Client: The target is a DivIVA domain-containing protein from a Candidatus Moranbacteria bacterium.

Target sequence: MMTYDIDPNRSFEQNIFFEVKRRAHEQGVTDLNEYLDLVTEVIAEKLDDGVLTKHDDLTQLRSDLEHRFSELGDVTDEY

Starting nanobody, numbered sequentially along the chain: EVQLVESGGGVVQPGGSLRLSCVASRISSGGVLLAWYRQTPGNQRDWLATITRRGRRDYADSVKGRFTVSRDNAKNTVYLQMNSLRPEDTALYYCRDFILGYWGQGTLVTVSS

Structure prediction before any mutation:
Amino acid sequence: MMTYDIDPNRSFEQNIFFEVKRRAHEQGVTDLNEYLDLVTEVIAEKLDDGVLTKHDDLTQLRSDLEHRFSELGDVTDEY
Amino acid sequence: EVQLVESGGGVVQPGGSLRLSCVASRISSGGVLLAWYRQTPGNQRDWLATITRRGRRDYADSVKGRFTVSRDNAKNTVYLQMNSLRPEDTALYYCRDFILGYWGQGTLVTVSS
């Protein structure tokens, strides 16, 4: 079932992960530290745009995205 | 290791001004969302102001118009300019990094005649 409407944090995480994966593919990023730099950059953009705020659990969001690093190697062209 | 160091606290008279600094050392991925809080004994830390990497700022109603948050990214430093200080502003002032979840040790501000 679609969980995006019930769990806003998953919606942010999923959107951020897809953007990070796209940037990582374009830049040839395969290193964890470079990946985390991309995660941080995208979070910063969402904070500047007001999509994310201090009321979001940003530490947990970053941790969740860190754990998805292993998915970066999954090739998908369905976008 | 130490990542956030506040300074600039002290004793000031009502109506006075004070500028606090928070140096964020060794930030490879920090500094994205930084904030100032304050705390009085027996109470939770109260949020005062937030600043993003590009300088978008937000304030608590209790300090809006009197306090200004700013940052100098080249120095990895965030500032809190406090004007028109009142006795109720007496507190321990902290900076916080929202991504890393770290707090500094705090700097004491006392507003007393």

Consultant: Every structure and outcome here is a computed prediction, with no lab measurement behind it.

Client: In the binder's CDR3, Phe98 rests against target Lys54, and its backbone hydrogen-bonds to target Thr59. Does F98L make the predicted association less stable?

Consultant: No, predicted stability is about the same. Leu98 keeps the backbone bond but loses the Lys54 contact. Elsewhere, binder Asp58 forms a salt bridge with that lysine and binder Ser29 hydrogen-bonds to target Asp37, which may compensate. The starting design remains the current lead.

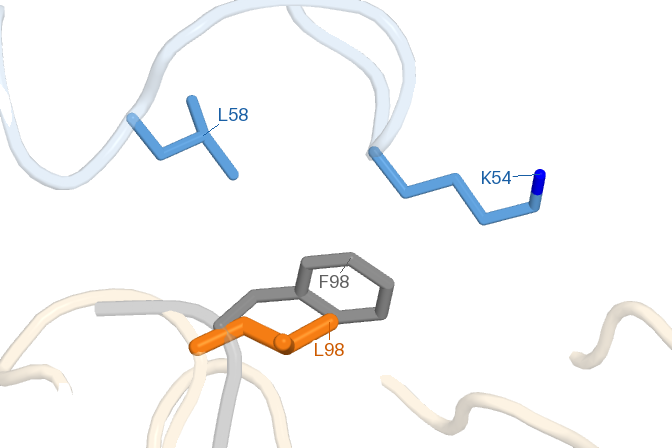
F98L beside target Lys54 and Leu58, with the old side chain gray, the new one orange and target residues blue. The close-ups each come from a single predicted structure, whose polar contacts are dashed; the text follows the consensus of the predictions, so the two can differ.

Client: Binder Thr52, in CDR2, hydrogen-bonds to target Asp48. Is the T52S variant predicted to bind worse than the current lead?

Consultant: Yes, it is predicted to be worse, with no reliable placement on the target. Serine retains a hydroxyl, so threonine's methyl group may help orient it or add packing.

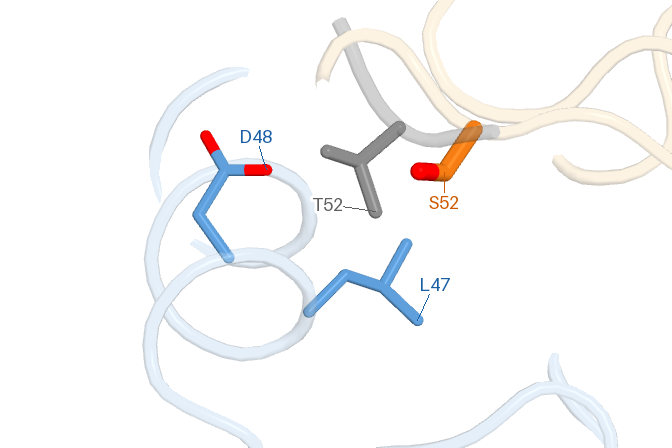
T52S with target Leu47 and Asp48.

Client: Ile99 in CDR3 lies against target Leu58 and Arg62, with a backbone hydrogen bond to Thr59. Is the I99W variant expected to bind more tightly?

Consultant: Yes, more tightly in the prediction, and it becomes the current lead. Trp99 contacts target Val39, Ile43 and Arg62, so the larger ring probably reaches a hydrophobic patch that isoleucine misses. The backbone bonds from binder residues 98 and 99 to Thr59 go, but binder Arg53 gains a salt bridge with Glu41, and binder Thr50 and Thr52 settle against Lys54 and Asp48 respectively.

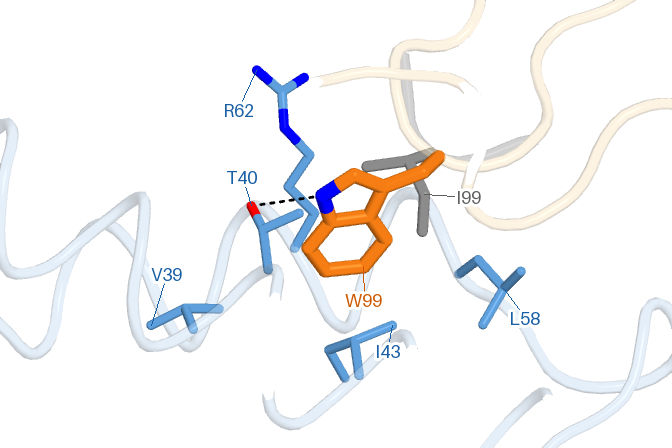
I99W among target Val39, Thr40, Ile43, Leu58 and Arg62.

Client: Ser29 in CDR1 now only grazes target Thr40. In the model, does S29L tighten or loosen the complex?

Consultant: It loosens the modelled complex greatly, leaving no dependable binding arrangement. So light a contact doesn't explain that. A bulky, greasy side chain may fit poorly near acidic target Asp37, or disturb the loop.

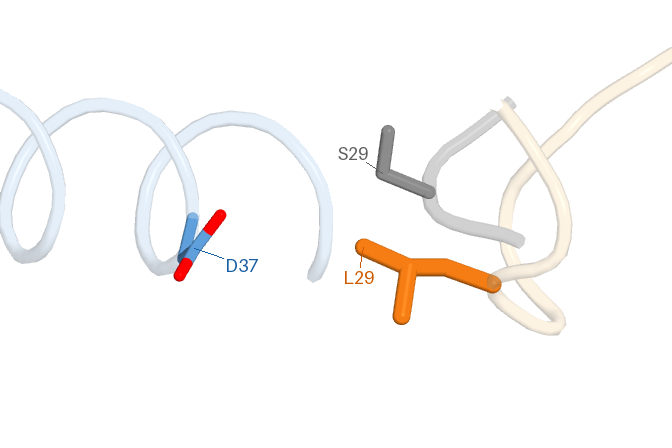
S29L laid onto the earlier design's pose, near target Asp37.

Client: In CDR2, Arg53 pairs with target Glu41, while Arg56 brushes Leu47, Asp48 and Gly50. Is predicted binding preserved, improved or reduced by R53G with R56K?

Consultant: Predicted binding is sharply reduced, and the binder's position becomes uncertain. Glycine removes the salt bridge and adds flexibility, while lysine keeps the charge with fewer hydrogen-bonding options. Either swap could be responsible.

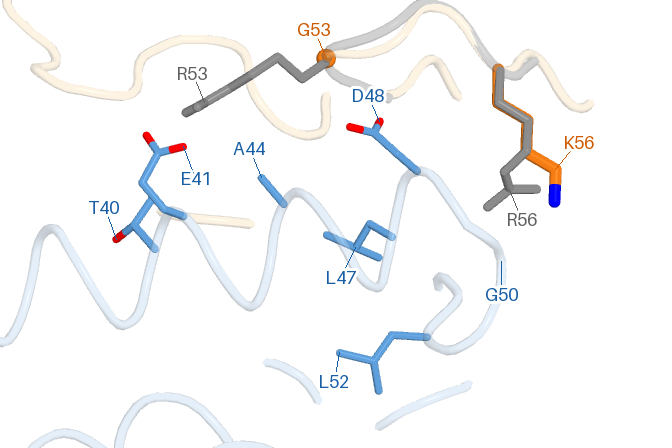
R53G and R56K laid onto the earlier design's pose, with target Glu41, Leu47, Asp48 and Gly50.

Client: I only have budget for variants that improve predicted binding. Binder Asp58, in CDR2, has no consistent target contact. Does D58N qualify?

Consultant: It doesn't; predicted binding falls steeply, and no trustworthy pose emerges. The current lead's contacts don't account for this. Asp58 does pair with target Lys54 in the F98L variant, so its negative charge may matter even without a steady salt bridge.

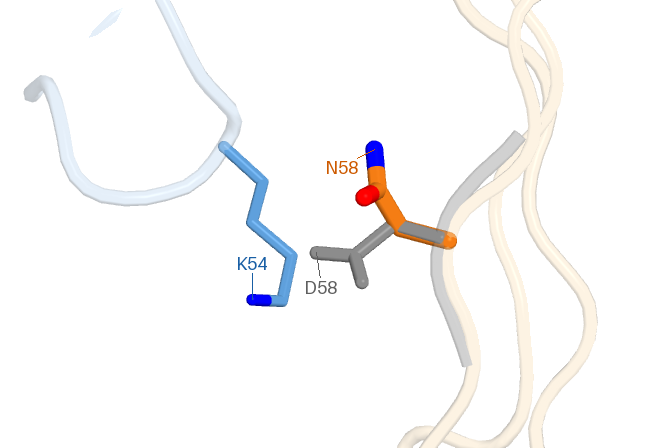
D58N laid onto the earlier design's pose, near target Lys54.

Client: Leu100 in CDR3 makes only slight contact with target Arg62. Does L100Y make the modelled association less stable?

Consultant: No, the modelled association becomes more stable, making this the current lead. Tyr100 sits against Arg62, plausibly because a flat ring suits arginine's flat, charged end. Binder Leu33 also reaches target Leu58, Arg56 bonds to the Asp48 backbone, and Phe98 regains its Thr59 bond. CDR2 gives up some contacts, including Arg53's salt bridge with Glu41.

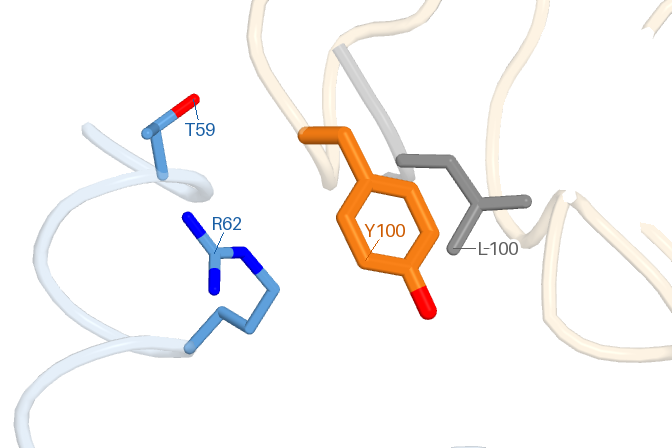
L100Y beside target Thr59 and Arg62.

Client: With that Tyr100 resting on target Arg62, is the Y100Q variant predicted to be worse than the current lead?

Consultant: Yes, far worse in the prediction, with no convincing docked arrangement. Glutamine can hydrogen-bond but lacks a broad ring, which suggests that Arg62 favors a surface to lie against.

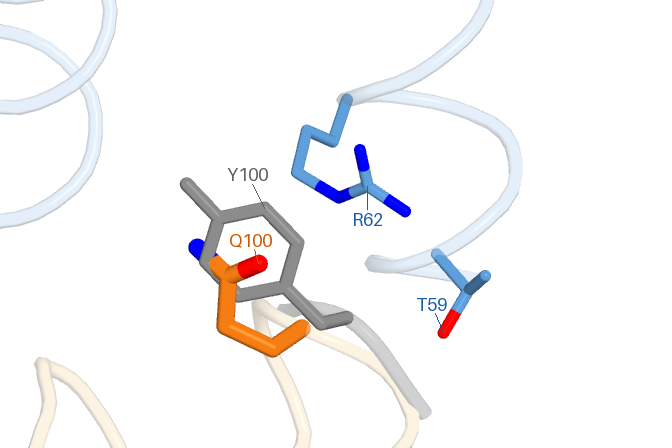
Y100Q with target Thr59 and Arg62.

Client: Binder Phe98 now contacts target Lys54 and Leu58, with its backbone bonded to Thr59. Is the F98Y variant expected to bind more tightly?

Consultant: No, it is expected to bind about as tightly, so Phe98 stays. Tyr98 keeps those contacts and adds a backbone-to-backbone bond with Thr59. The hydroxyl finds no evident partner, and this position appears fairly tolerant.

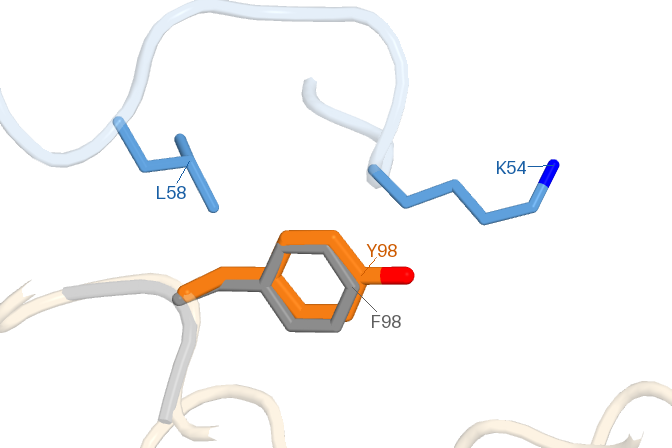
F98Y beside target Lys54 and Leu58.

Client: Back at binder Tyr100, which lies on target Arg62, does Y100F tighten or loosen the modelled complex?

Consultant: Neither; the modelled complex is about as stable. Phe100 also lies on Arg62. Taken with leucine and glutamine, this points to the aromatic ring as the useful feature, with the hydroxyl dispensable. The current lead keeps tyrosine.

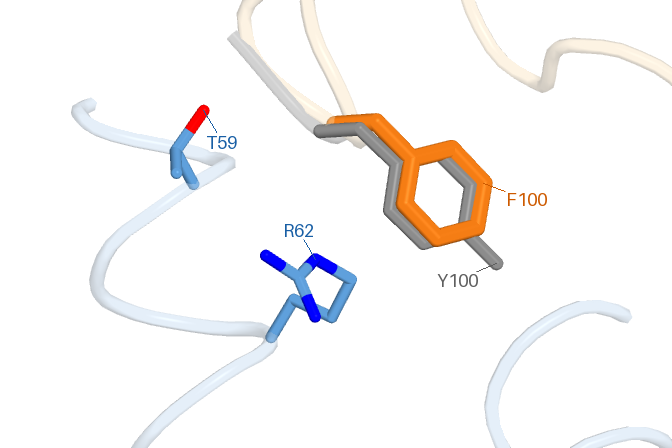
Y100F beside target Thr59 and Arg62.

Client: Binder Phe98 meets target Lys54, Leu58 and Thr59, and Tyr100 meets Arg62. Is predicted binding preserved, improved or reduced by F98W with Y100Q?

Consultant: Predicted binding is greatly reduced, and the binder finds no clear placement. Y100Q alone already does that, so Trp98 doesn't rescue it, but its own effect remains unknown.

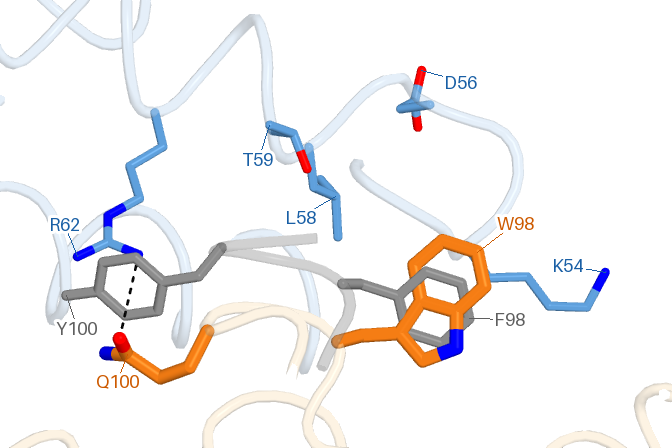
F98W and Y100Q with target Lys54, Leu58, Thr59 and Arg62.

Client: Binder Arg56 hydrogen-bonds to the backbone of target Leu47 and Asp48, and Tyr100 covers Arg62. Does R56D with Y100R earn a place in my budget for predicted improvements?

Consultant: It doesn't; predicted binding drops heavily, without a credible pose. Aspartate cannot donate those hydrogen bonds and brings negative charge toward Asp48, while Arg100 would face another positive charge. Both are plausible causes, and this variant cannot separate them.

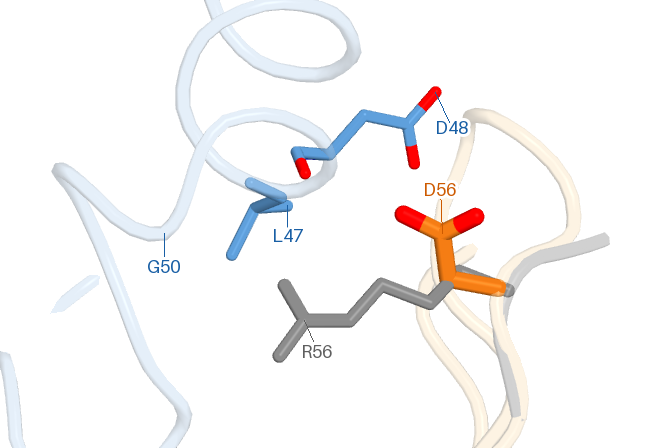
R56D laid onto the earlier design's pose, with target Leu47, Asp48 and Gly50.

Client: Binder Arg54, in CDR2, forms salt bridges with target Glu45 and Asp48 and also presses against Asp48. Does R54Y make the predicted association less stable?

Consultant: Yes, the predicted association is far less stable, and its geometry is uncertain. Tyrosine gives up the salt bridges and introduces a rigid ring tipped with a hydroxyl. This variant alone cannot show which difference matters.

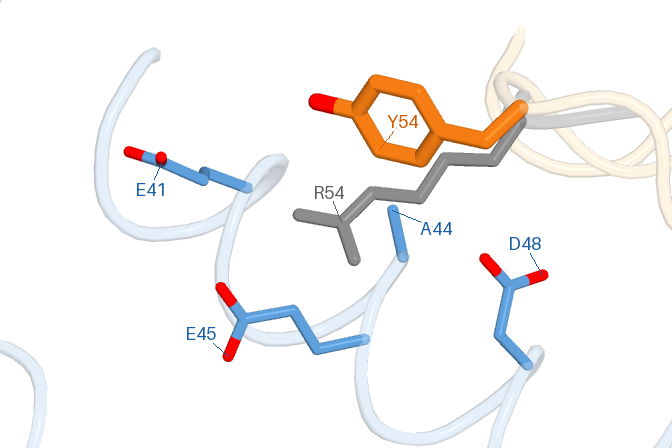
R54Y laid onto the earlier design's pose, with target Glu41, Ala44, Glu45 and Asp48.

Client: Leu33 in CDR1 nestles against target Leu47, Lys54 and Leu58. Is the L33N variant predicted to bind worse than the current lead?

Consultant: Yes, much worse in the model, which cannot place it reliably. Asparagine is similar in size but polar, so it probably suits neither the target's leucines nor the hydrocarbon stem of its lysine.

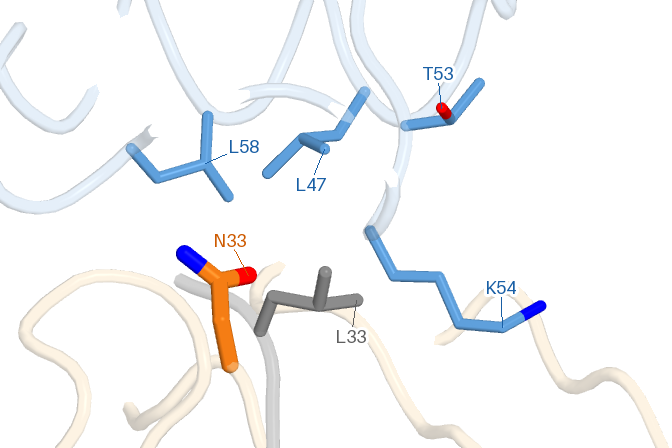
L33N laid onto the earlier design's pose, with target Leu47, Lys54 and Leu58.

Client: The backbone of Gly101 in CDR3 hydrogen-bonds to target Thr59. Is the G101T variant expected to bind more tightly?

Consultant: No, it is expected to bind far less tightly. Thr101 loses the bond and only skims Thr59. A branched side chain may prevent the close approach or backbone shape that glycine allows.

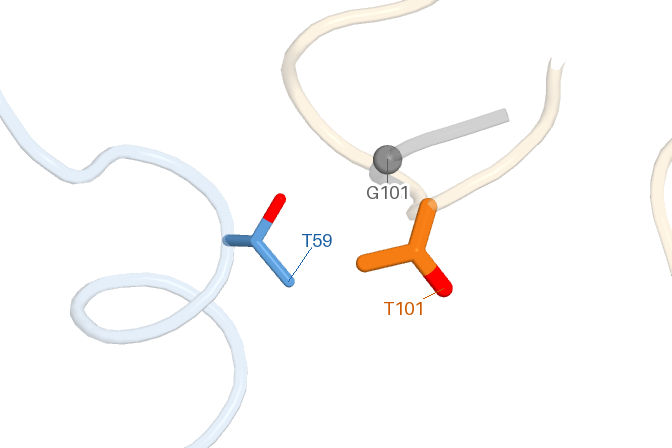
G101T beside target Thr59.

Client: Returning to binder Arg54 and its salt bridges with target Glu45 and Asp48, does R54F tighten or loosen the modelled complex?

Consultant: Neither; modelled stability is about level, so arginine stays. Phe54 lies along target Ala44, Glu45 and Asp48, while binder Arg56 loses its bond to Leu47. Packing can apparently replace the salt bridges, so lost charge alone doesn't explain R54Y. Tyrosine's hydroxyl may be the difficulty, though the contacts don't show why.

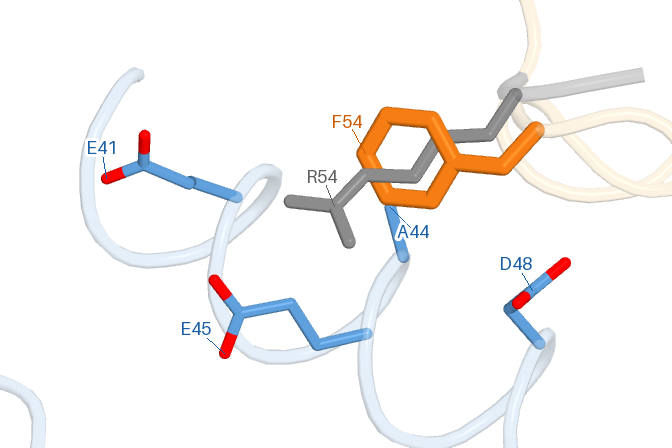
R54F with target Glu41, Ala44, Glu45 and Asp48.

Client: Gly30 in CDR1 has no lasting contact with the target. Is predicted binding preserved, improved or reduced by G30N?

Consultant: Predicted binding is preserved. Asn30 makes no lasting contact either, so the loop seems to accommodate it without benefit. The current lead is unchanged.

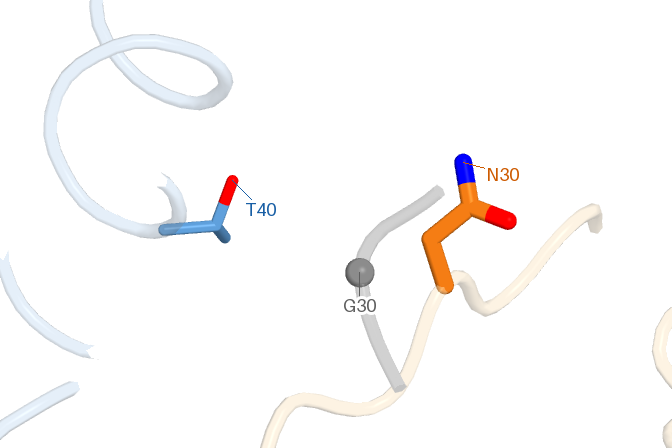
G30N near target Thr40.

Client: Val32 in CDR1 touches target Thr40, Ile43 and Leu47. Binder Phe98 touches Lys54 and Leu58 and bonds through its backbone to Thr59. If I only fund predicted improvements, does V32I with F98E qualify?

Consultant: It qualifies; predicted binding goes up, and this becomes the current lead. Ile32 keeps valine's contacts and adds Ala44, while Glu98 only brushes Lys54 and Leu58. Binder Ser28 gains a hydrogen bond to Asp37, Thr52 returns to Asp48, and Arg53 trades contact with Ala44 for its Glu41 salt bridge. Binder Leu33 leaves Leu58, and Arg56 loses its Leu47 bond. Isoleucine may fill the helix surface better, and glutamate may favor the nearby lysine, but neither swap can be credited alone.

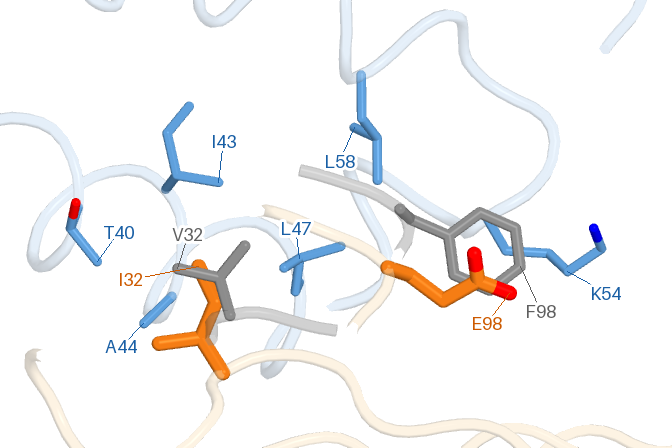
V32I and F98E with target Thr40, Ile43, Ala44, Leu47, Lys54 and Leu58.

Client: Which design is best overall?

Consultant: That one, carrying V32I, F98E, I99W and L100Y. It is predicted to bind far better than the starting nanobody, with a confidently modelled interface.

Final sequence: EVQLVESGGGVVQPGGSLRLSCVASRISSGGILLAWYRQTPGNQRDWLATITRRGRRDYADSVKGRFTVSRDNAKNTVYLQMNSLRPEDTALYYCRDEWYGYWGQGTLVTVSS

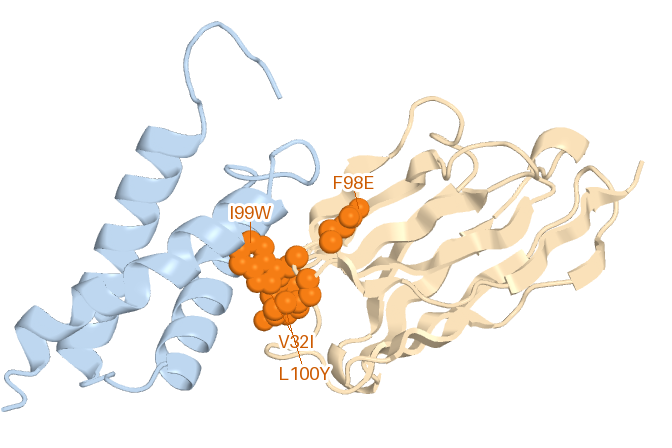
The whole final complex, with the target pale blue, the binder pale orange and side chains that differ from the start as orange spheres.

Client: What does this target want from a binder?

Consultant: The predictions favor hydrophobic cover for the target's Ile43, Ala44, Leu47 and Leu58, supplied by binder Ile32, Leu33 and a large ring at Trp99. They also favor an aromatic residue at binder position 100 against target Arg62. In the final model, Trp99 and Tyr100 both hydrogen-bond to target Thr40, and binder Leu33, Trp47 and Thr50 lie against Lys54.

The target's acidic stretch suits hydrogen-bond donors and positive charge. Binder Thr52 and Arg54 engage Asp48, Arg53 pairs with Glu41, Arg56 bonds to the backbone of Asp48 and Asp49, and Ser28 reaches Asp37. There is some latitude at binder positions 30 and 98, and phenylalanine can stand in at 54.

The predictions argue against leucine at binder position 29, asparagine at 33, serine at 52, tyrosine at 54, glutamine at 100 and threonine in place of Gly101. They also favor keeping the charge on binder Asp58, despite its lack of steady contact, and, less certainly because they change only in paired swaps, the arginines at 53 and 56.